Substitutions in a nanobody against a head decoration protein

The target is the head decoration protein from Oxalobacteraceae: MTDYTKAAARADASLRRKGGLVTLRRETQPDYDPGTGGPVPGTGGQADYIGTGVKLNYNQDDIDGTLIKQGDQQLLLSPLQRDGTKMPTPSTSDTVLIGAKAYTIADVINLEPTDVALLYTLQLRGV

The starting nanobody, numbered sequentially like the target: EVQLVESGGGLVQAGGSLRLSCVASGINLGSRLLAWYRQPPGNERDWVATILRDFIIYADSVKGRFTVSRDNAKNTLYLQMNSLEPEDTATYYCWDPRNKIWGQGTLVTVSS

Computed backbone of the complex, before any changes:
Amino acid sequence: MTDYTKAAARADASLRRKGGLVTLRRETQPDYDPGTGGPVPGTGGQADYIGTGVKLNYNQDDIDGTLIKQGDQQLLLSPLQRDGTKMPTPSTSDTVLIGAKAYTIADVINLEPTDVALLYTLQLRGV
Amino acid sequence: EVQLVESGGGLVQAGGSLRLSCVASGINLGSRLLAWYRQPPGNERDWVATILRDFIIYADSVKGRFTVSRDNAKNTLYLQMNSLEPEDTATYYCWDPRNKIWGQGTLVTVSS
């Protein structure tokens, strides 16, 4: 019962039933080559992590409590990618793509009280 | 100043039902991401269900048997537990991840 891998899979299964495709887009820094003192050619660049999420609107009460602006949206994001591998912990430097729209991330809240994520909640802002 | 207080736990026979309550103060529950967790004896806390507005996700082990709801007038989150099994025995907690606040928990014991 304390196997967080199984708990994450259960949360992911539930989101798959109710949600849709979400892409977390991250710029990956090139690997470091200590032999040359510089980047390894052909490493780094843009990486896409394809997962599952549900997008919701904020209400009036949420807007009053933090730096949540009118038009911001909330995303429930699975801890797993669609291929079953771990969704990297989102950061505010990542981009979220849902359909044809791109969003910046203003805040990330991890449902799990430890470093192991069962569910992410992202504050999304349109580009 | 934010507090979550669970109640409604008790002893029940397998197949029975209980309704747990989580009463909040210092926050408005209606728009917040909240969760129910449970901690079986001798084990770590395990996720049960998450609610945000009208979106509710259940762990597969409780899906179809447990129902989350809320009463905004009473600022209370509910967990209706039906068809209880001995493996549902645990201390049940509500969790507010934004404020990182747990309730004190309420013990549910399901006897076979």

All structures and outcomes here are computed, and none has been tested by experiment.

1. What does I to L at position 57 do in the binder's CDR2, where I57 rests against the target's helical S14 and L15? It is predicted to stabilize the complex greatly, and this design becomes the template for further substitutions. The pose shifts, and L57 meets target A7, R10, A11 and L118. Leucine branches farther from the backbone, which may suit this largely nonpolar patch.

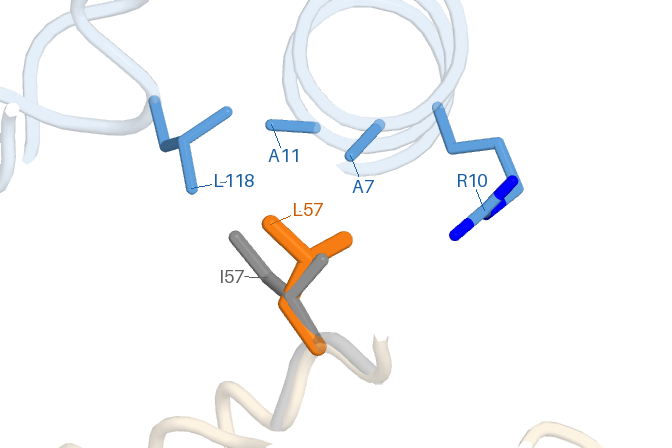
I to L at position 57 beside target A7, R10, A11 and L118, with the old side chain gray (overlaid on the new pose), the new one orange and the target blue. Only one of the repeated predictions is pictured each time, with dashes for its possible hydrogen bonds; only those that persist from model to model count as bonds in the text.

2. In CDR3, R98 forms a salt bridge with target D107 and lies against I109. What about R to T at position 98? This is expected to hurt badly. T98 keeps only the I109 contact, probably because it is too short to bring a polar group near D107.

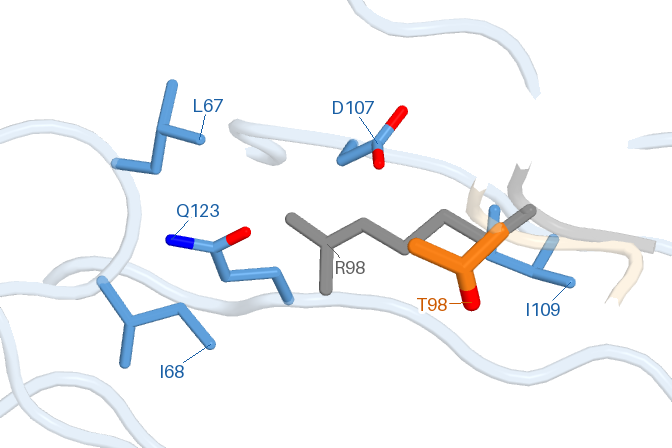
R to T at position 98, near target D107 and I109.

3. What follows S to A at position 31, a CDR1 residue that hydrogen-bonds to target D62 and, through the backbone, Q74? Predicted binding is about the same, and the template stays. A31 loses the D62 bond but keeps the one to Q74, so the hydroxyl seems dispensable.

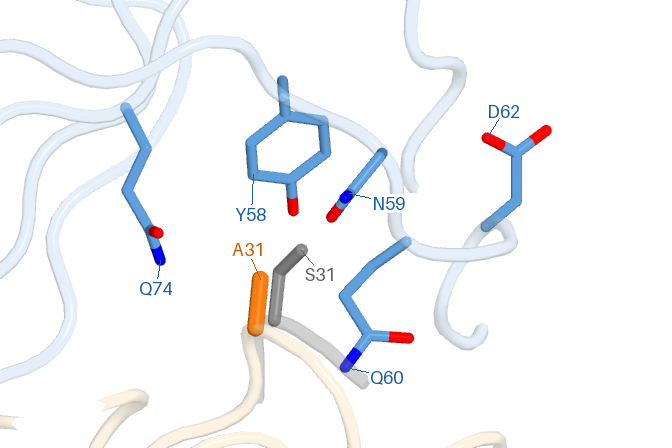
S to A at position 31, near target D62 and Q74.

4. How does R to I at position 98 fare, replacing the arginine that contacts target D107 and I109? It is predicted to destabilize the complex severely. I98 still touches I109, but the salt bridge goes, the pose shifts, and binder S31 loses its hydrogen bonds. A short, nonpolar side chain is likely a poor neighbor for D107.

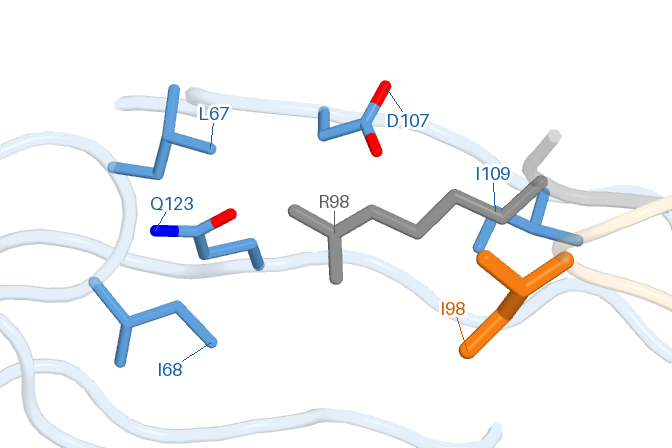
R to I at position 98, near target D107 and I109.

5. And R to K at position 98, at the same contacts with target D107 and I109? Little change is expected, so the template keeps arginine. Lysine, also long and positively charged, reproduces both interactions.

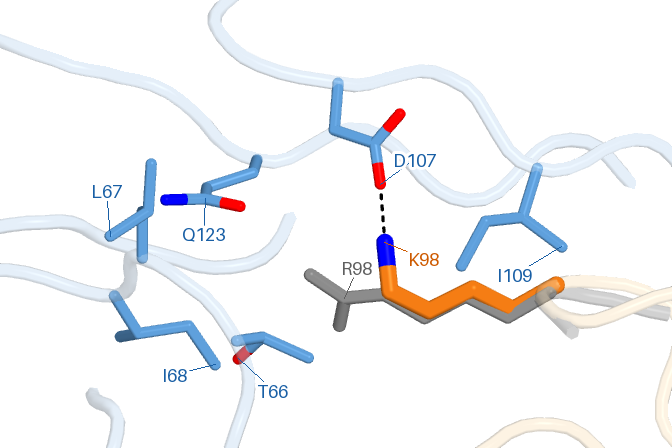
R to K at position 98, near target D107 and I109.

6. What happens with T to I at position 50 plus R to F at position 98? T50 sits against target L111, while R98 contacts D107 and I109. Together they are predicted to diminish binding sharply. I50 and F98 still touch L111 and I109, respectively, but the salt bridge disappears and the pose moves. The nonpolar ring is a plausible cause, though the two effects cannot be separated.

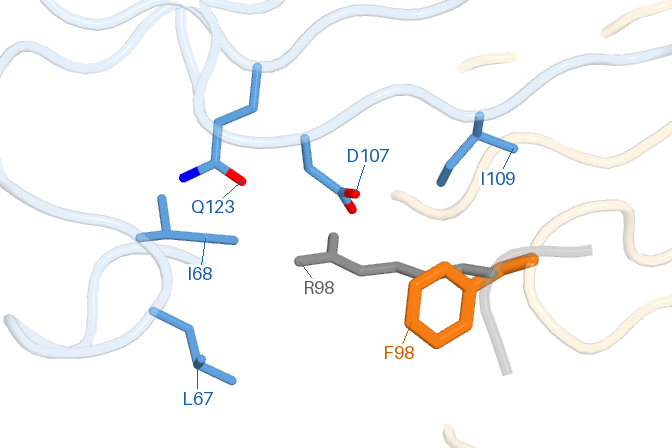
R to F at position 98, near target D107 and I109.

7. What if S to A at position 31 accompanies L to V at position 52? S31 bonds to target D62 and Q74, and L52 lies against the strand residues L76 and T121. The pair is expected to help and becomes the template. A31 keeps the backbone bond to Q74 and adds contact with target Y58, while V52 retains leucine's partners. Since alanine alone made little difference, the gain probably comes from the more compact valine or from the combination.

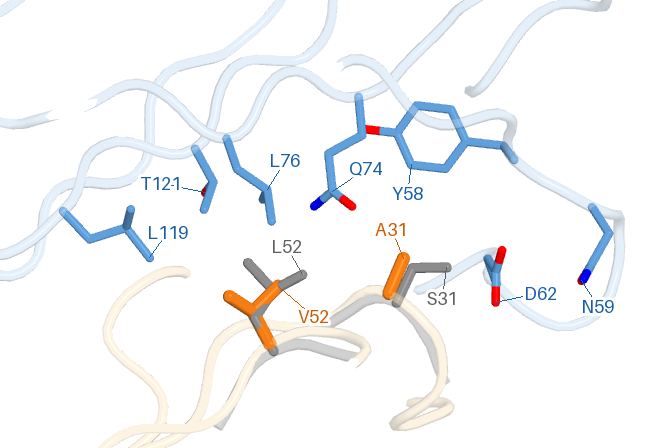
S to A at position 31 and L to V at position 52, near target Y58, Q74, L76 and T121.

8. A31 now touches target Y58 and bonds to Q74 through its backbone. What comes of A to N at position 31? A large drop in binding is predicted. N31 only grazes target N59, and binder R53 loses its own bond to Q74. The larger side chain may keep the loop from settling close.

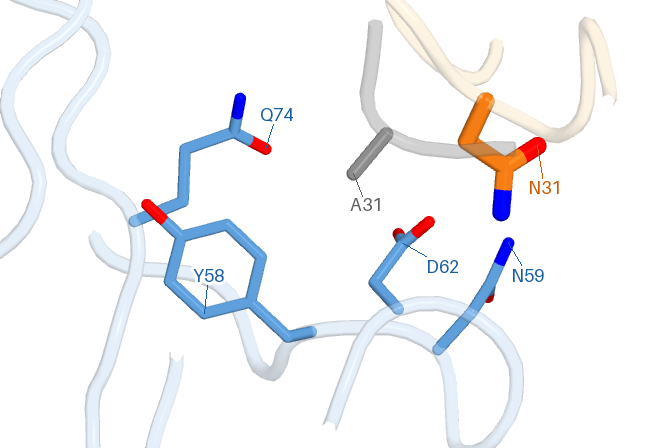
A to N at position 31, near target Y58, N59 and Q74.

9. How about A to H at position 31, replacing the same alanine beside target Y58 and Q74? This too is expected to hurt considerably. H31 leans on target D62 instead, and both it and binder R53 go without their Q74 bonds. The site appears to have room only for small residues.

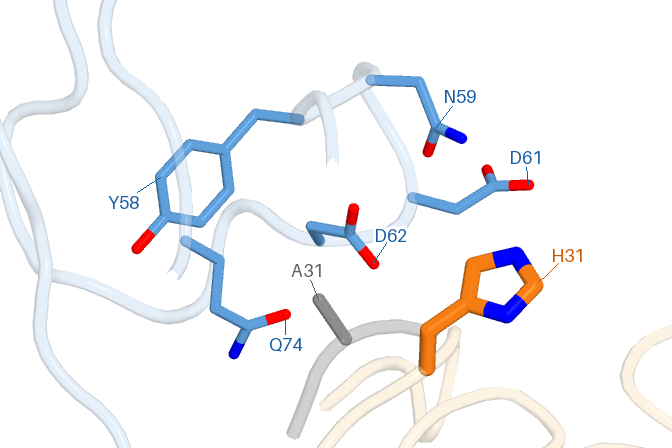
A to H at position 31, near target Y58, D62 and Q74.

10. What does R to L at position 53 do? In CDR2, R53 lies along target L56 and hydrogen-bonds to Q74 and the backbone of N57. The substitution is predicted to destabilize the complex markedly. Leucine preserves the L56 contact, but its side chain cannot donate hydrogen bonds, which likely explains the loss.

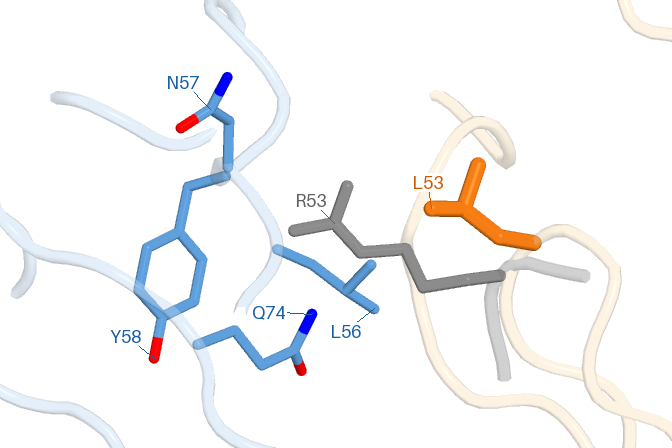
R to L at position 53, near target L56, N57 and Q74.

11. In CDR1, G30 has no consistent contact with the target. What is the effect of G to H at position 30? It is predicted to boost binding, and the template adopts it. H30 hydrogen-bonds to target N59 and D62, so its polar ring seems to reach partners that glycine left unused.

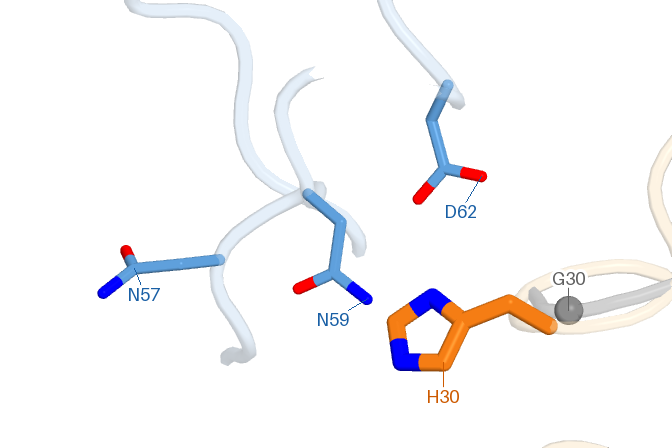
G to H at position 30, near target N59 and D62.

12. On this template, R98 still contacts target D107 and I109. Where does R to Q at position 98 lead? Predicted stability barely moves, and arginine stays. Q98 touches I109 without a salt bridge, so the charge appears not to be essential. A long, flexible, polar side chain may be enough, although the contacts alone do not explain why glutamine fares so differently from threonine.

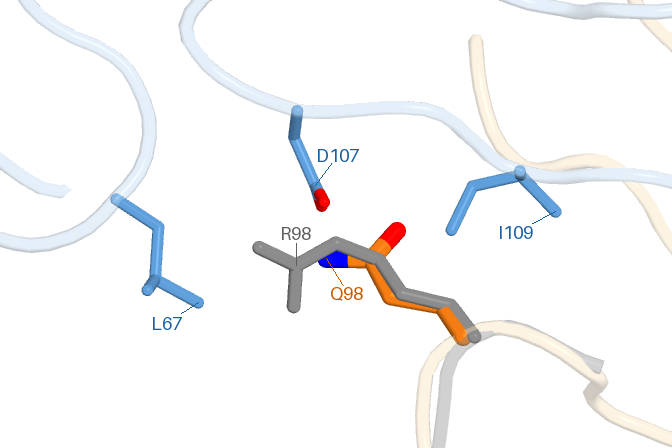
R to Q at position 98, near target D107 and I109.

13. What about F to Q at position 55 together with A to Q at position 59? In CDR2, F55 nestles against target A11, L15 and L119, while A59 just brushes Y4 and R10. The pair is expected to hurt greatly. The pose shifts, with Q55 moving to target L56 and Q59 hydrogen-bonding to R10. Losing the ring's hydrophobic contacts may outweigh that new bond, but neither substitution is tested alone.

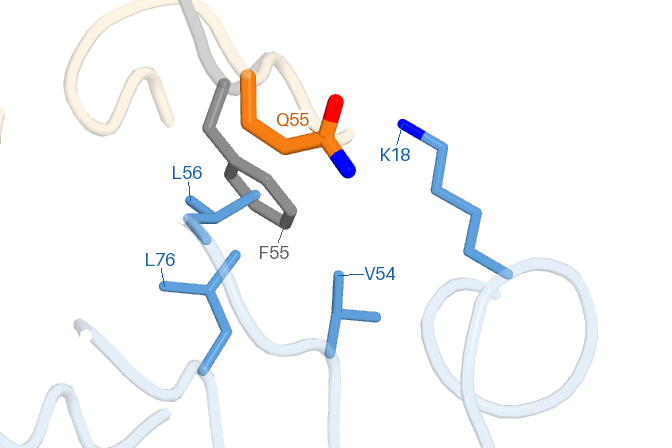
F to Q at position 55, near target L56 and L76, with the old binder overlaid on the new pose.

14. How do L to I at position 57 and R to L at position 98 fare together? L57 touches target A7, R10, A11 and L118, and R98 contacts D107 and I109. They are predicted to diminish binding. I57 loses R10, L98 keeps only I109, and binder F55 slips off A11 and L119. Either substitution could contribute.

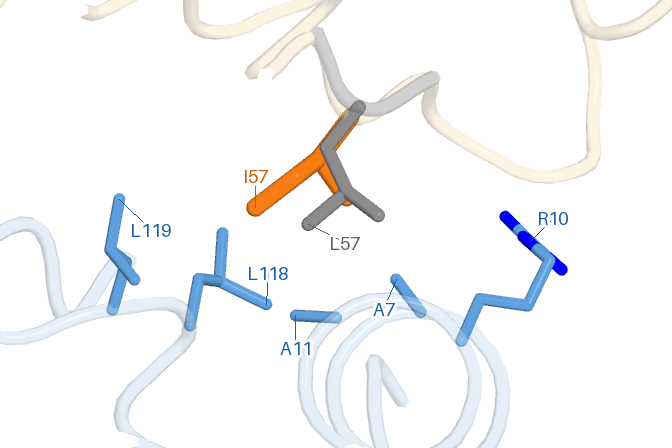
L to I at position 57, near target A7, R10, A11 and L118.

15. What does R to K at position 98 do on the current template, where arginine pairs with target D107 and lies against I109? Binding is again predicted to be essentially unchanged, and the template stays. K98 keeps the salt bridge and the I109 contact, suggesting the two basic residues are interchangeable here.

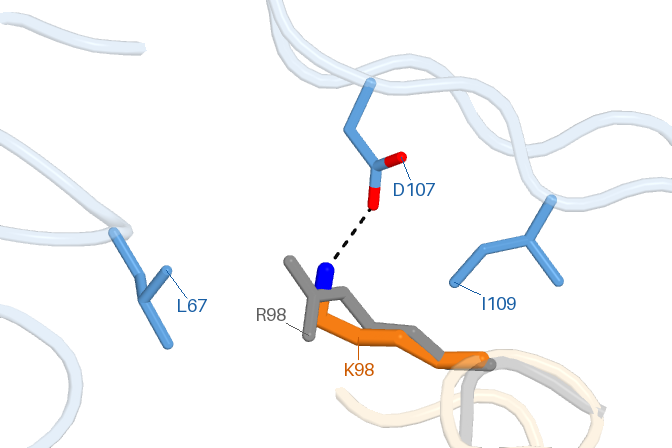
R to K at position 98, near target D107 and I109.

16. What follows F to T at position 55, where the ring meets target A11, L15 and L119? The complex is predicted to be strongly destabilized. The binder takes a different pose, with T55 against target L56. Threonine is probably too small and polar to cover the patch the ring occupied.

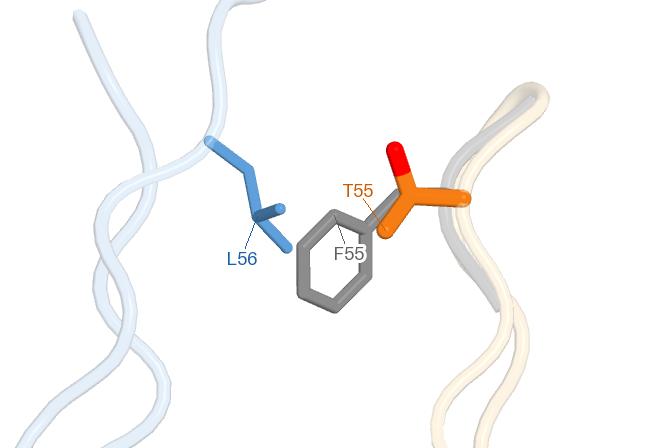
F to T at position 55, near target L56, with the old binder overlaid on the new pose.

The best design overall comes from trial 11 and carries H30, A31, V52 and L57. Its interface is modelled with confidence, and it is predicted to bind far better than the starting nanobody.

Its sequence is: EVQLVESGGGLVQAGGSLRLSCVASGINLHARLLAWYRQPPGNERDWVATIVRDFILYADSVKGRFTVSRDNAKNTLYLQMNSLEPEDTATYYCWDPRNKIWGQGTLVTVSS

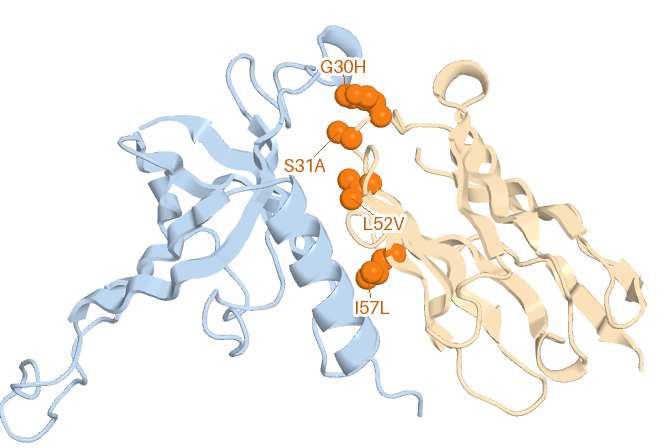
The final complex, with the target pale blue, the binder pale orange and side chains that differ from the start as orange spheres.

Against this target, the predictions favor a hydrophobic center with polar edges. Binder F55 and L57 cover the target's helix around A7, A11 and L15 and the strand residues L118 and L119. V52 sits on target L76, and framework W47, never varied here, contacts Y4, A7, P113 and L118.

At the edges, the predictions favor histidine at binder position 30 for target N59 and D62, a small residue at 31, and arginine at 53 for target Q74 and the N57 backbone. Position 98 does best with a long polar side chain, whether arginine, lysine or glutamine. They disfavor larger residues at 31, leucine at 53, polar replacements for the ring at 55, isoleucine at 57, and short or nonpolar residues at 98.